Client: The target is a CS domain-containing protein from Pteriomorphia: MGDEAAKNIVEPAYLCDEKKKDGYVHVIVSAKGLKTSRSLKGMKIIRKAENAVVNSTFDERSMEVTITGLDKGSLKGKCYQLKIKKLPHDIVKDKSYMEVEDDRVVLYLNKKEKESWYPELESGLETEEDEGETENP

The starting antibody Fv is: VH: QVQLQESGAGLVKPSETLSLTCGVAGGSIIGYIWSWIRQPPGKGLEWIGEITYSGITNYNPSLKSRVTISVDTSKSQFSLKLSSVTAADTAVYYCARVKLIDGTIKGLDYWGQGTLVTVSS VL: DIQMTQSPSILSASVGDRVTITCRASQSVNSFLAWYQQKPGKAPTLVIYDATTLQSGVPSRFSGTESGTEFTLTISSLQPDDFATYYCQQKFDDNLTFGQGTKLEIK

Backbone model:
Amino acid sequence: MGDEAAKNIVEPAYLCDEKKKDGYVHVIVSAKGLKTSRSLKGMKIIRKAENAVVNSTFDERSMEVTITGLDKGSLKGKCYQLKIKKLPHDIVKDKSYMEVEDDRVVLYLNKKEKESWYPELESGLETEEDEGETENP
Amino acid sequence: QVQLQESGAGLVKPSETLSLTCGVAGGSIIGYIWSWIRQPPGKGLEWIGEITYSGITNYNPSLKSRVTISVDTSKSQFSLKLSSVTAADTAVYYCARVKLIDGTIKGLDYWGQGTLVTVSS
Amino acid sequence: DIQMTQSPSILSASVGDRVTITCRASQSVNSFLAWYQQKPGKAPTLVIYDATTLQSGVPSRFSGTESGTEFTLTISSLQPDDFATYYCQQKFDDNLTFGQGTKLEIK
């Protein structure tokens, strides 16, 4: 089966803060055109992305989020990836999660230690370069 | 056929608690979201809040400090309590089911007939 | 919070007329808007969800449109059964606000 035409993978703009949920660092990833709805999933009402597939992974000191536009809608042909290979401090991966909102994705990093990440948040988190060149042999 | 019916006292004194129950028949309460709506006589609809079958709630921020919605799946019922009522809380109260398609919230597709609750000094 | 503003508040029309009722959202609601019909002394009934999709059993003379934050409900040829009050409701956020209503009266 033929693959989709190659998508340009773009690193999205993002902001970080500690102001929304106690014990968490928030990574607010820009995704202009992301549309969401309210959905019952299992026992909870969540926001669900309607025009993209949003995936996240967390490890003890890293995170990744991808936002892949569906074949129709305002994000067709768009692919965003933010990968932070080395966070400033450890997180608890099983308590870290992601939520979608219109035009953005919010990652909730559960701090393993209570100390503030404020200095590192001001200077930005470490990021991995755009993965577009990973297809080179 | 899902059928909803409100029940409870039609007269409540000021400062007391308004309490209503919605019975759900002809369908499952499990797997759905349930809602309360009110309408003062001659006025428009006001959403009060909702509850999932598992007990997760969202409330109208203007009423949140006074509202409690609960669900009892074993009795196929969900309920509304509104504390510290005044004459402004006089309204017809409706219960309703939230329509879901692939889990996504679409609107309110089944409504009870409504019950008038009068707050009178 | 998202405010829903309906216009007009009262609409007088005759059987056979084409009528349009407008609902404006104070911010984007991503097509997650419902329309309800309410007759005097009765509970509301769902007419349209997702801005344009007719609820099962609703006559095809009803239609909905969306342009940005403006939503319309149109009845292409008004019937006697259609004289009622109509409400829009957004279901985009956690506070599912209604518009204030439009009363459709016989002229």

Consultant: All structures and effects here are predicted rather than measured, and real binding may differ.

Client: Numbering each chain sequentially, the first mutant has VH I33W and VL D94E. VH I33 rests against target L40 and I45, while VL D94 forms a salt bridge with target R38. Is binding tightened or loosened?

Consultant: Greatly loosened, by the look of the prediction. No reliable binding arrangement emerges. Tryptophan may crowd the hydrophobic patch, or the longer glutamate may misplace the charge.

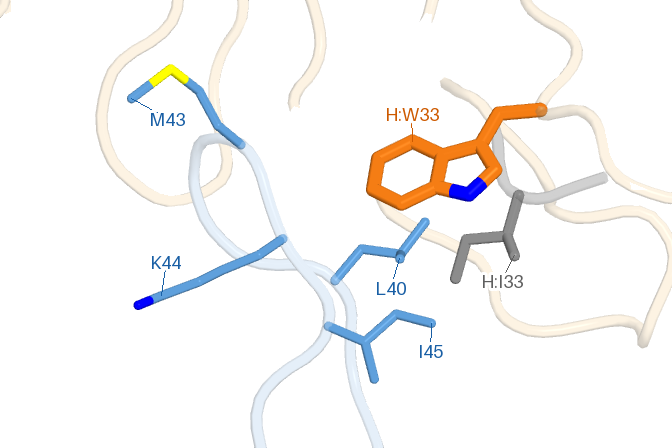
VH I33W beside target L40, M43, K44 and I45, with the old side chain gray, the new one orange and target residues blue. Only one of the repeated predictions is pictured each time, with dashes for its possible hydrogen bonds; a bond that most other predictions lack is treated as absent in the text.

Client: Would VH I33F alone, at that same contact with target L40 and I45, make a stronger or weaker candidate?

Consultant: Much weaker, the prediction suggests, and again the binder cannot be placed confidently. Both aromatic replacements fare badly, so the space probably suits isoleucine but not a ring.

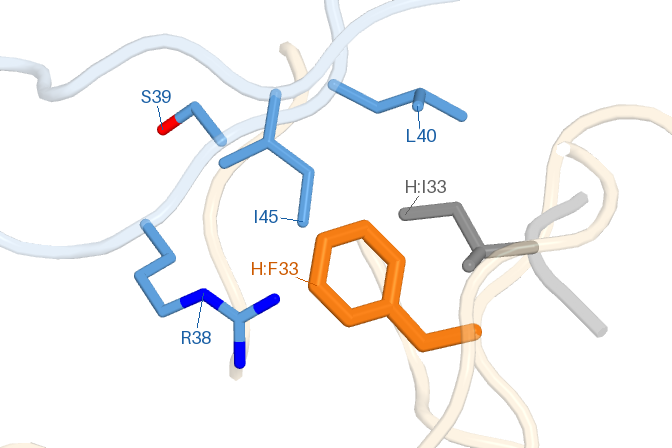
VH I33F beside target R38, S39, L40 and I45.

Client: VH S54 touches target M43 and hydrogen-bonds to its backbone. VL F92 lies against target R47 and D102, with its backbone bonded to R47. Do VH S54A and VL F92Y make a better binder?

Consultant: Yes, it is predicted to be better, and both changes enter the baseline. Alanine still touches M43, whose backbone now bonds to VH T52. Tyrosine keeps phenylalanine's contacts and adds a hydrogen bond to target D102. A hydroxyl suits that carboxylate, though either change could be responsible.

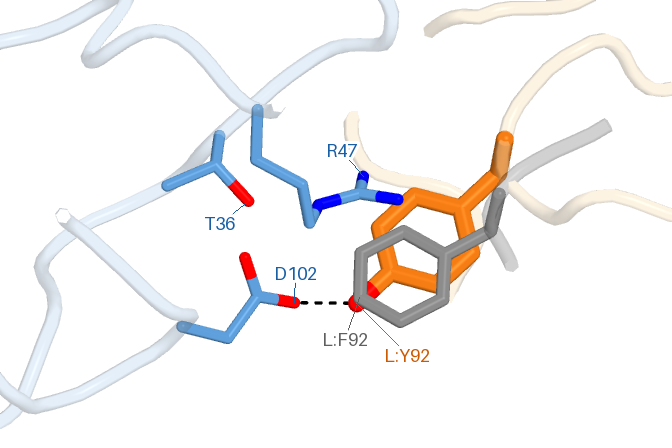
VL F92Y beside target T36, R47 and D102.

Client: In this baseline, VH T104 hydrogen-bonds to target K48 and E50. Could VH T104V cost some grip?

Consultant: No, the modelled grip stays about the same, and the baseline keeps threonine. Valine loses both bonds and only brushes the target. Perhaps those bonds offer little advantage over bonds to water.

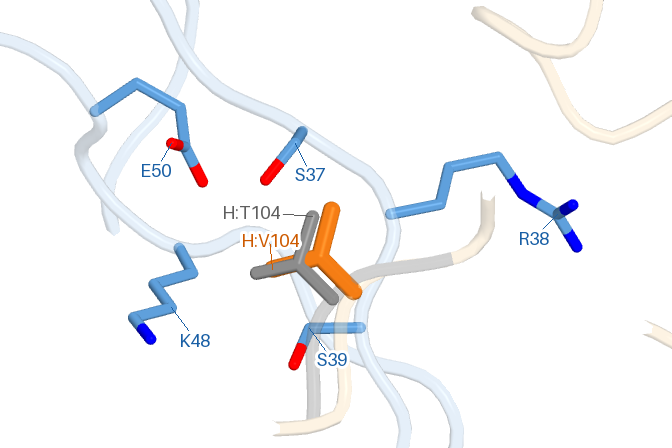
VH T104V beside target S37, R38, S39, K48 and E50.

Client: VH E50 forms a salt bridge with target R38. Does VH E50V hurt binding when paired with VH T104Q, which replaces that same hydrogen-bonding threonine?

Consultant: Yes, it badly hurts predicted binding, leaving no dependable pose. Since VH position 104 tolerates valine, I suspect the loss of the charge facing R38, although glutamine could cause its own trouble.

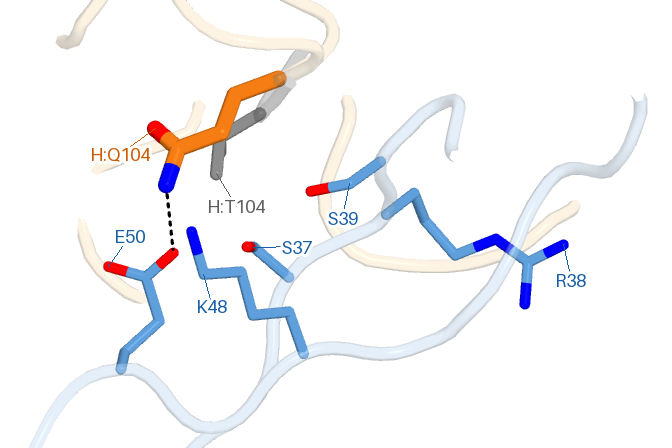
VH T104Q beside target S37, R38, S39, K48 and E50.

Client: VL F32 sits against target T36, S37 and E50. Weaker or stronger with VL F32N?

Consultant: Stronger, as computed, so it joins the baseline. Asparagine trades the ring's packing for a hydrogen bond to target S37, while VH T104 loses its bond to target E50. A small amide probably suits this polar patch better than a hydrophobic ring.

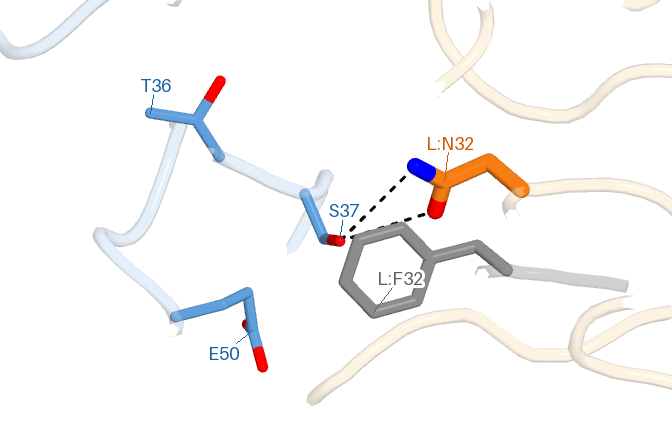
VL F32N beside target T36, S37 and E50.

Client: VH Y53 contacts target L40 and M43 and hydrogen-bonds to the backbone of G42. With VH Y53F, is binding tightened or loosened?

Consultant: Seemingly neither in the prediction, so tyrosine stays. Phenylalanine gives up the hydrogen bond but keeps both hydrophobic contacts, suggesting that the ring matters more than its hydroxyl.

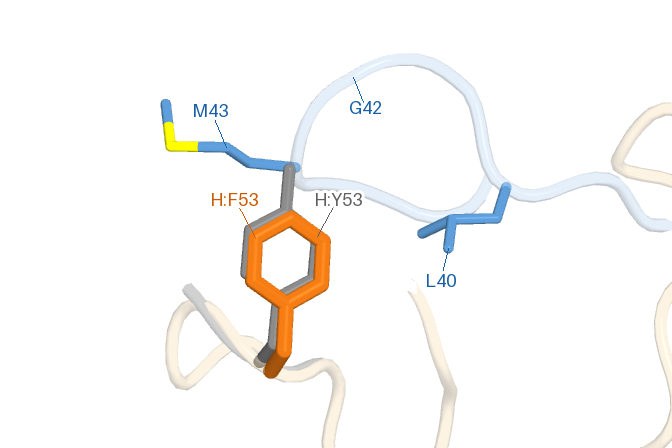
VH Y53F beside target L40, G42 and M43.

Client: VL K91 only grazes target R38, and VL D93 bonds to that arginine through its backbone. Would VL K91V with VL D93S be a stronger or weaker candidate?

Consultant: Stronger, it seems from the model, and the baseline takes both. Valine still grazes R38 and serine keeps the backbone bond, so the contacts do not explain the gain.

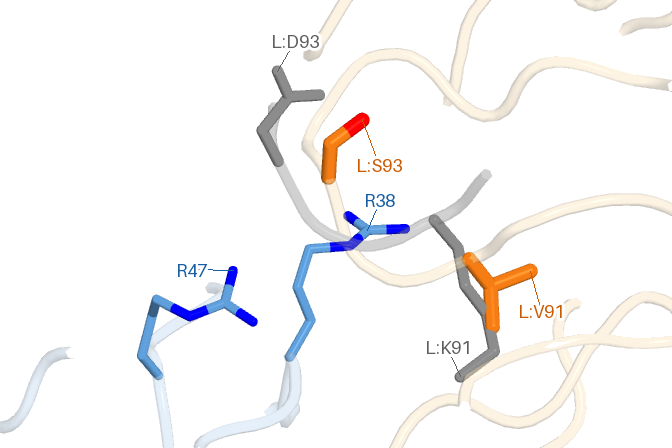
VL D93S and VL K91V beside target R38 and R47.

Client: Returning to the salt bridge between VH E50 and target R38, is the VH E50Q mutant a better binder than the baseline?

Consultant: No, it is expected to be poorer. Glutamine hardly reaches target R38 or I45, although VH N58 picks up a hydrogen bond to R38. Since glutamine is similar in size but neutral, the negative charge appears to be what counts.

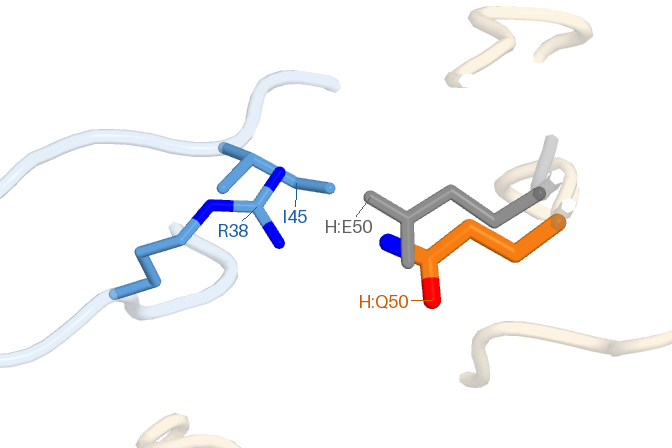
VH E50Q beside target R38 and I45.

Client: The backbone of VH G103 bonds to target S39 and L40, and that of VL S93 to target R38. Could VH G103A with VL S93P cost some grip?

Consultant: Yes, the predicted grip loosens sharply. The L40 bond survives, but those to S39 and R38 go. VH T104 gains a bond to S39, yet VH Y53 loses target L40, VH D102 loses target K48, and VL N32 loses target S37. Adding a methyl to glycine or introducing a rigid proline may distort these loops, but their effects cannot be separated.

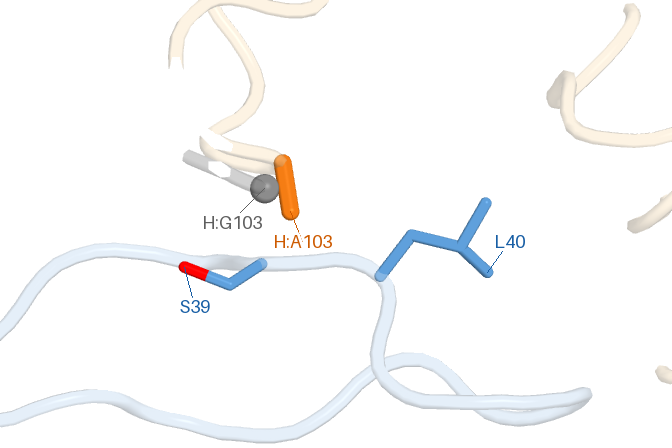
VH G103A beside target S39 and L40.

Client: VH I56 leans on target K44. VL N30 touches target K35 and hydrogen-bonds to target D102 and the T36 backbone. Do VH I56A and VL N30E hurt binding?

Consultant: Yes, modelled binding suffers. Alanine loses K44 and merely skims target M43. Glutamate gains a salt bridge with K35, but loses asparagine's bonds and sits near the like-charged target D102. Elsewhere, VH E50 gains contact with target I45 and VL N32 loses its S37 bond. Repulsion, lost bonds or lost packing may outweigh the gains.

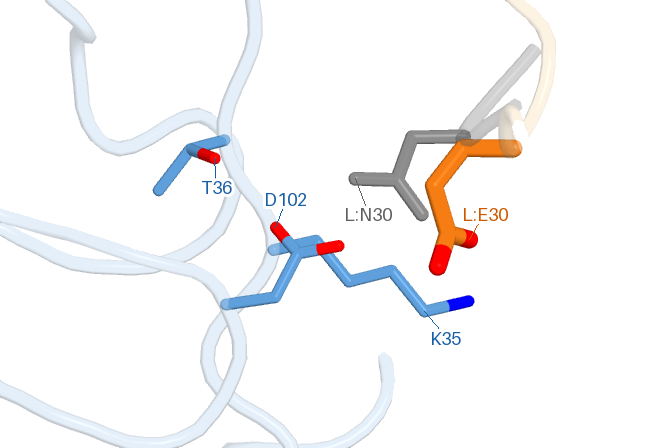
VL N30E beside target K35, T36 and D102.

Client: VL L96 lies against target R38. Weaker or stronger with VL L96W?

Consultant: Neither, as predicted, so leucine stays. Tryptophan scarcely meets R38, and VH I105 loses its packing against target I45. These contacts may be secondary, and the extra bulk brings no evident benefit.

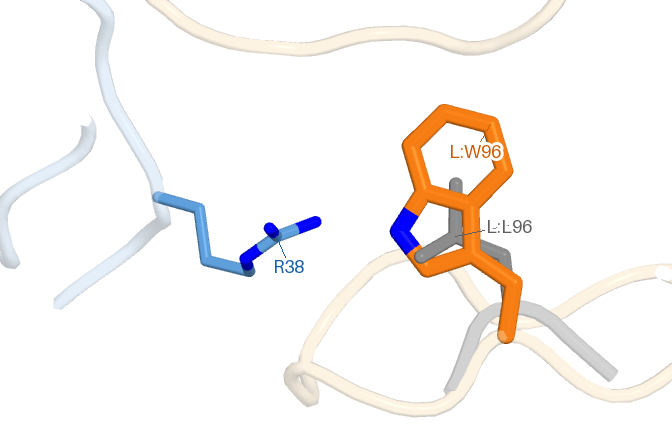
VL L96W beside target R38.

Client: VH T52 contacts target L40 and I45 and bonds to the M43 backbone, while VH T104 now only skims the target around S39 and K48. With VH T52Y and VH T104K, is binding tightened or loosened?

Consultant: Greatly loosened, going by the prediction. The new tyrosine takes over the contacts with target L40, G42 and M43, which VH Y53 loses, and lysine makes little contact. The larger ring plausibly displaces its neighbour while abandoning threonine's role, though lysine's charge may contribute too.

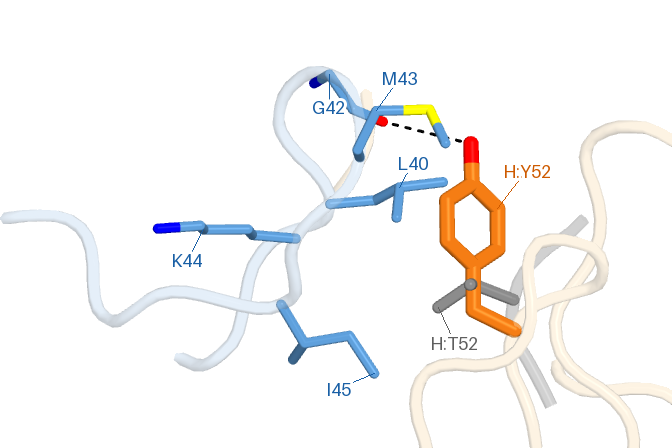
VH T52Y beside target L40, G42, M43, K44 and I45.

Client: VL Y92 rests against target R47 and D102 and hydrogen-bonds to both. Would VL Y92K be a stronger or weaker candidate?

Consultant: Neither; it seems equivalent in the model, and tyrosine stays. Lysine keeps the backbone bond to R47, bonds to the target T36 backbone and forms a salt bridge with D102. However, it sits near the positive R47, and VL N30 loses its bond to D102, so gains and costs probably cancel.

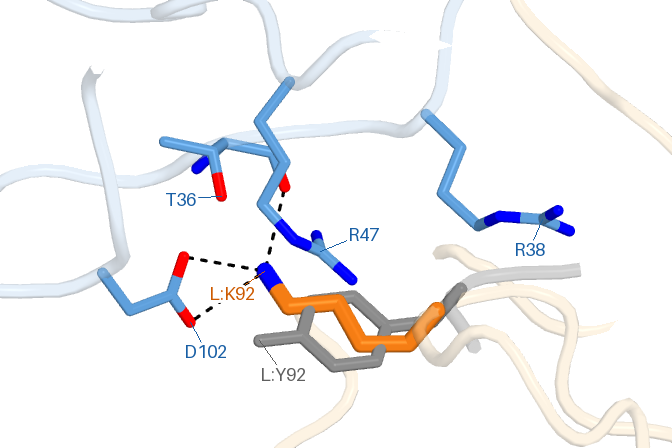
VL Y92K beside target T36, R38, R47 and D102.

Client: VH D102 bonds through its backbone to target K48, and VL N30 engages target K35, T36 and D102. Do VH D102N and VL N30I make a better binder?

Consultant: No, a poorer one is predicted. The K48 bond persists and isoleucine still touches K35, but the bonds to target T36 and D102 vanish, as does that between VL N32 and target S37. Those losses are the likelier cause, though removing the VH charge could also matter.

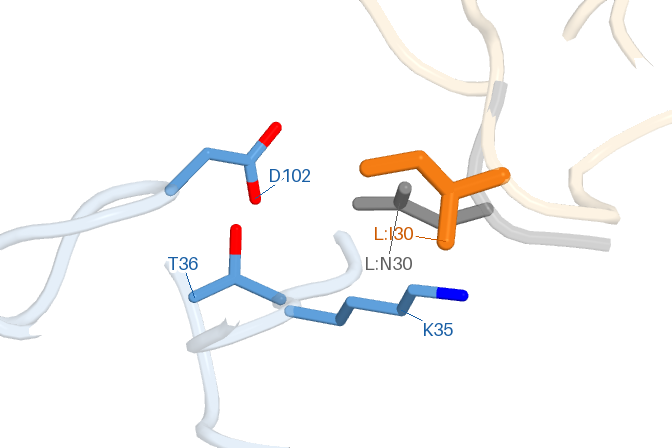
VL N30I beside target K35, T36 and D102.

Client: Which design is best overall?

Consultant: The baseline carrying VH S54A with VL F32N, K91V, F92Y and D93S. It is predicted to bind far better than the start, with moderate confidence in its interface.

Its sequence is: VH: QVQLQESGAGLVKPSETLSLTCGVAGGSIIGYIWSWIRQPPGKGLEWIGEITYAGITNYNPSLKSRVTISVDTSKSQFSLKLSSVTAADTAVYYCARVKLIDGTIKGLDYWGQGTLVTVSS VL: DIQMTQSPSILSASVGDRVTITCRASQSVNSNLAWYQQKPGKAPTLVIYDATTLQSGVPSRFSGTESGTEFTLTISSLQPDDFATYYCQQVYSDNLTFGQGTKLEIK

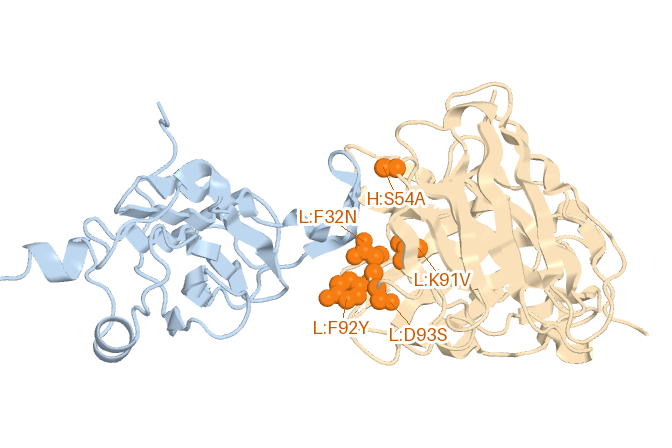
The whole final complex, with the target pale blue, the binder pale orange and side chains that differ from the start as orange spheres.

Client: What does this target want from a binder?

Consultant: The predictions favor negative charge facing target R38, supplied by VH E50 and VL D94, with the clearest evidence for VH E50. Around target L40, M43 and I45, they favor compact side chains at VH I33 and T52 and an aromatic ring at VH position 53. VH G103 and I105 pair backbone to backbone with the target strand, so glycine looks worth keeping.

The polar surface around target T36, S37 and D102 appears to suit neutral hydrogen-bonding residues: VL N30, N32 and Y92, with lysine an equivalent at position 92. VH position 104 tolerates valine and VL position 96 tolerates tryptophan, without gain.

The predictions argue against aromatics at VH position 33 and against neutralizing VH E50. Less certainly, because the changes come in pairs, they also disfavor a bulky ring at VH position 52, alanine at VH position 103, proline at VL position 93, and acidic or hydrophobic replacements for VL N30.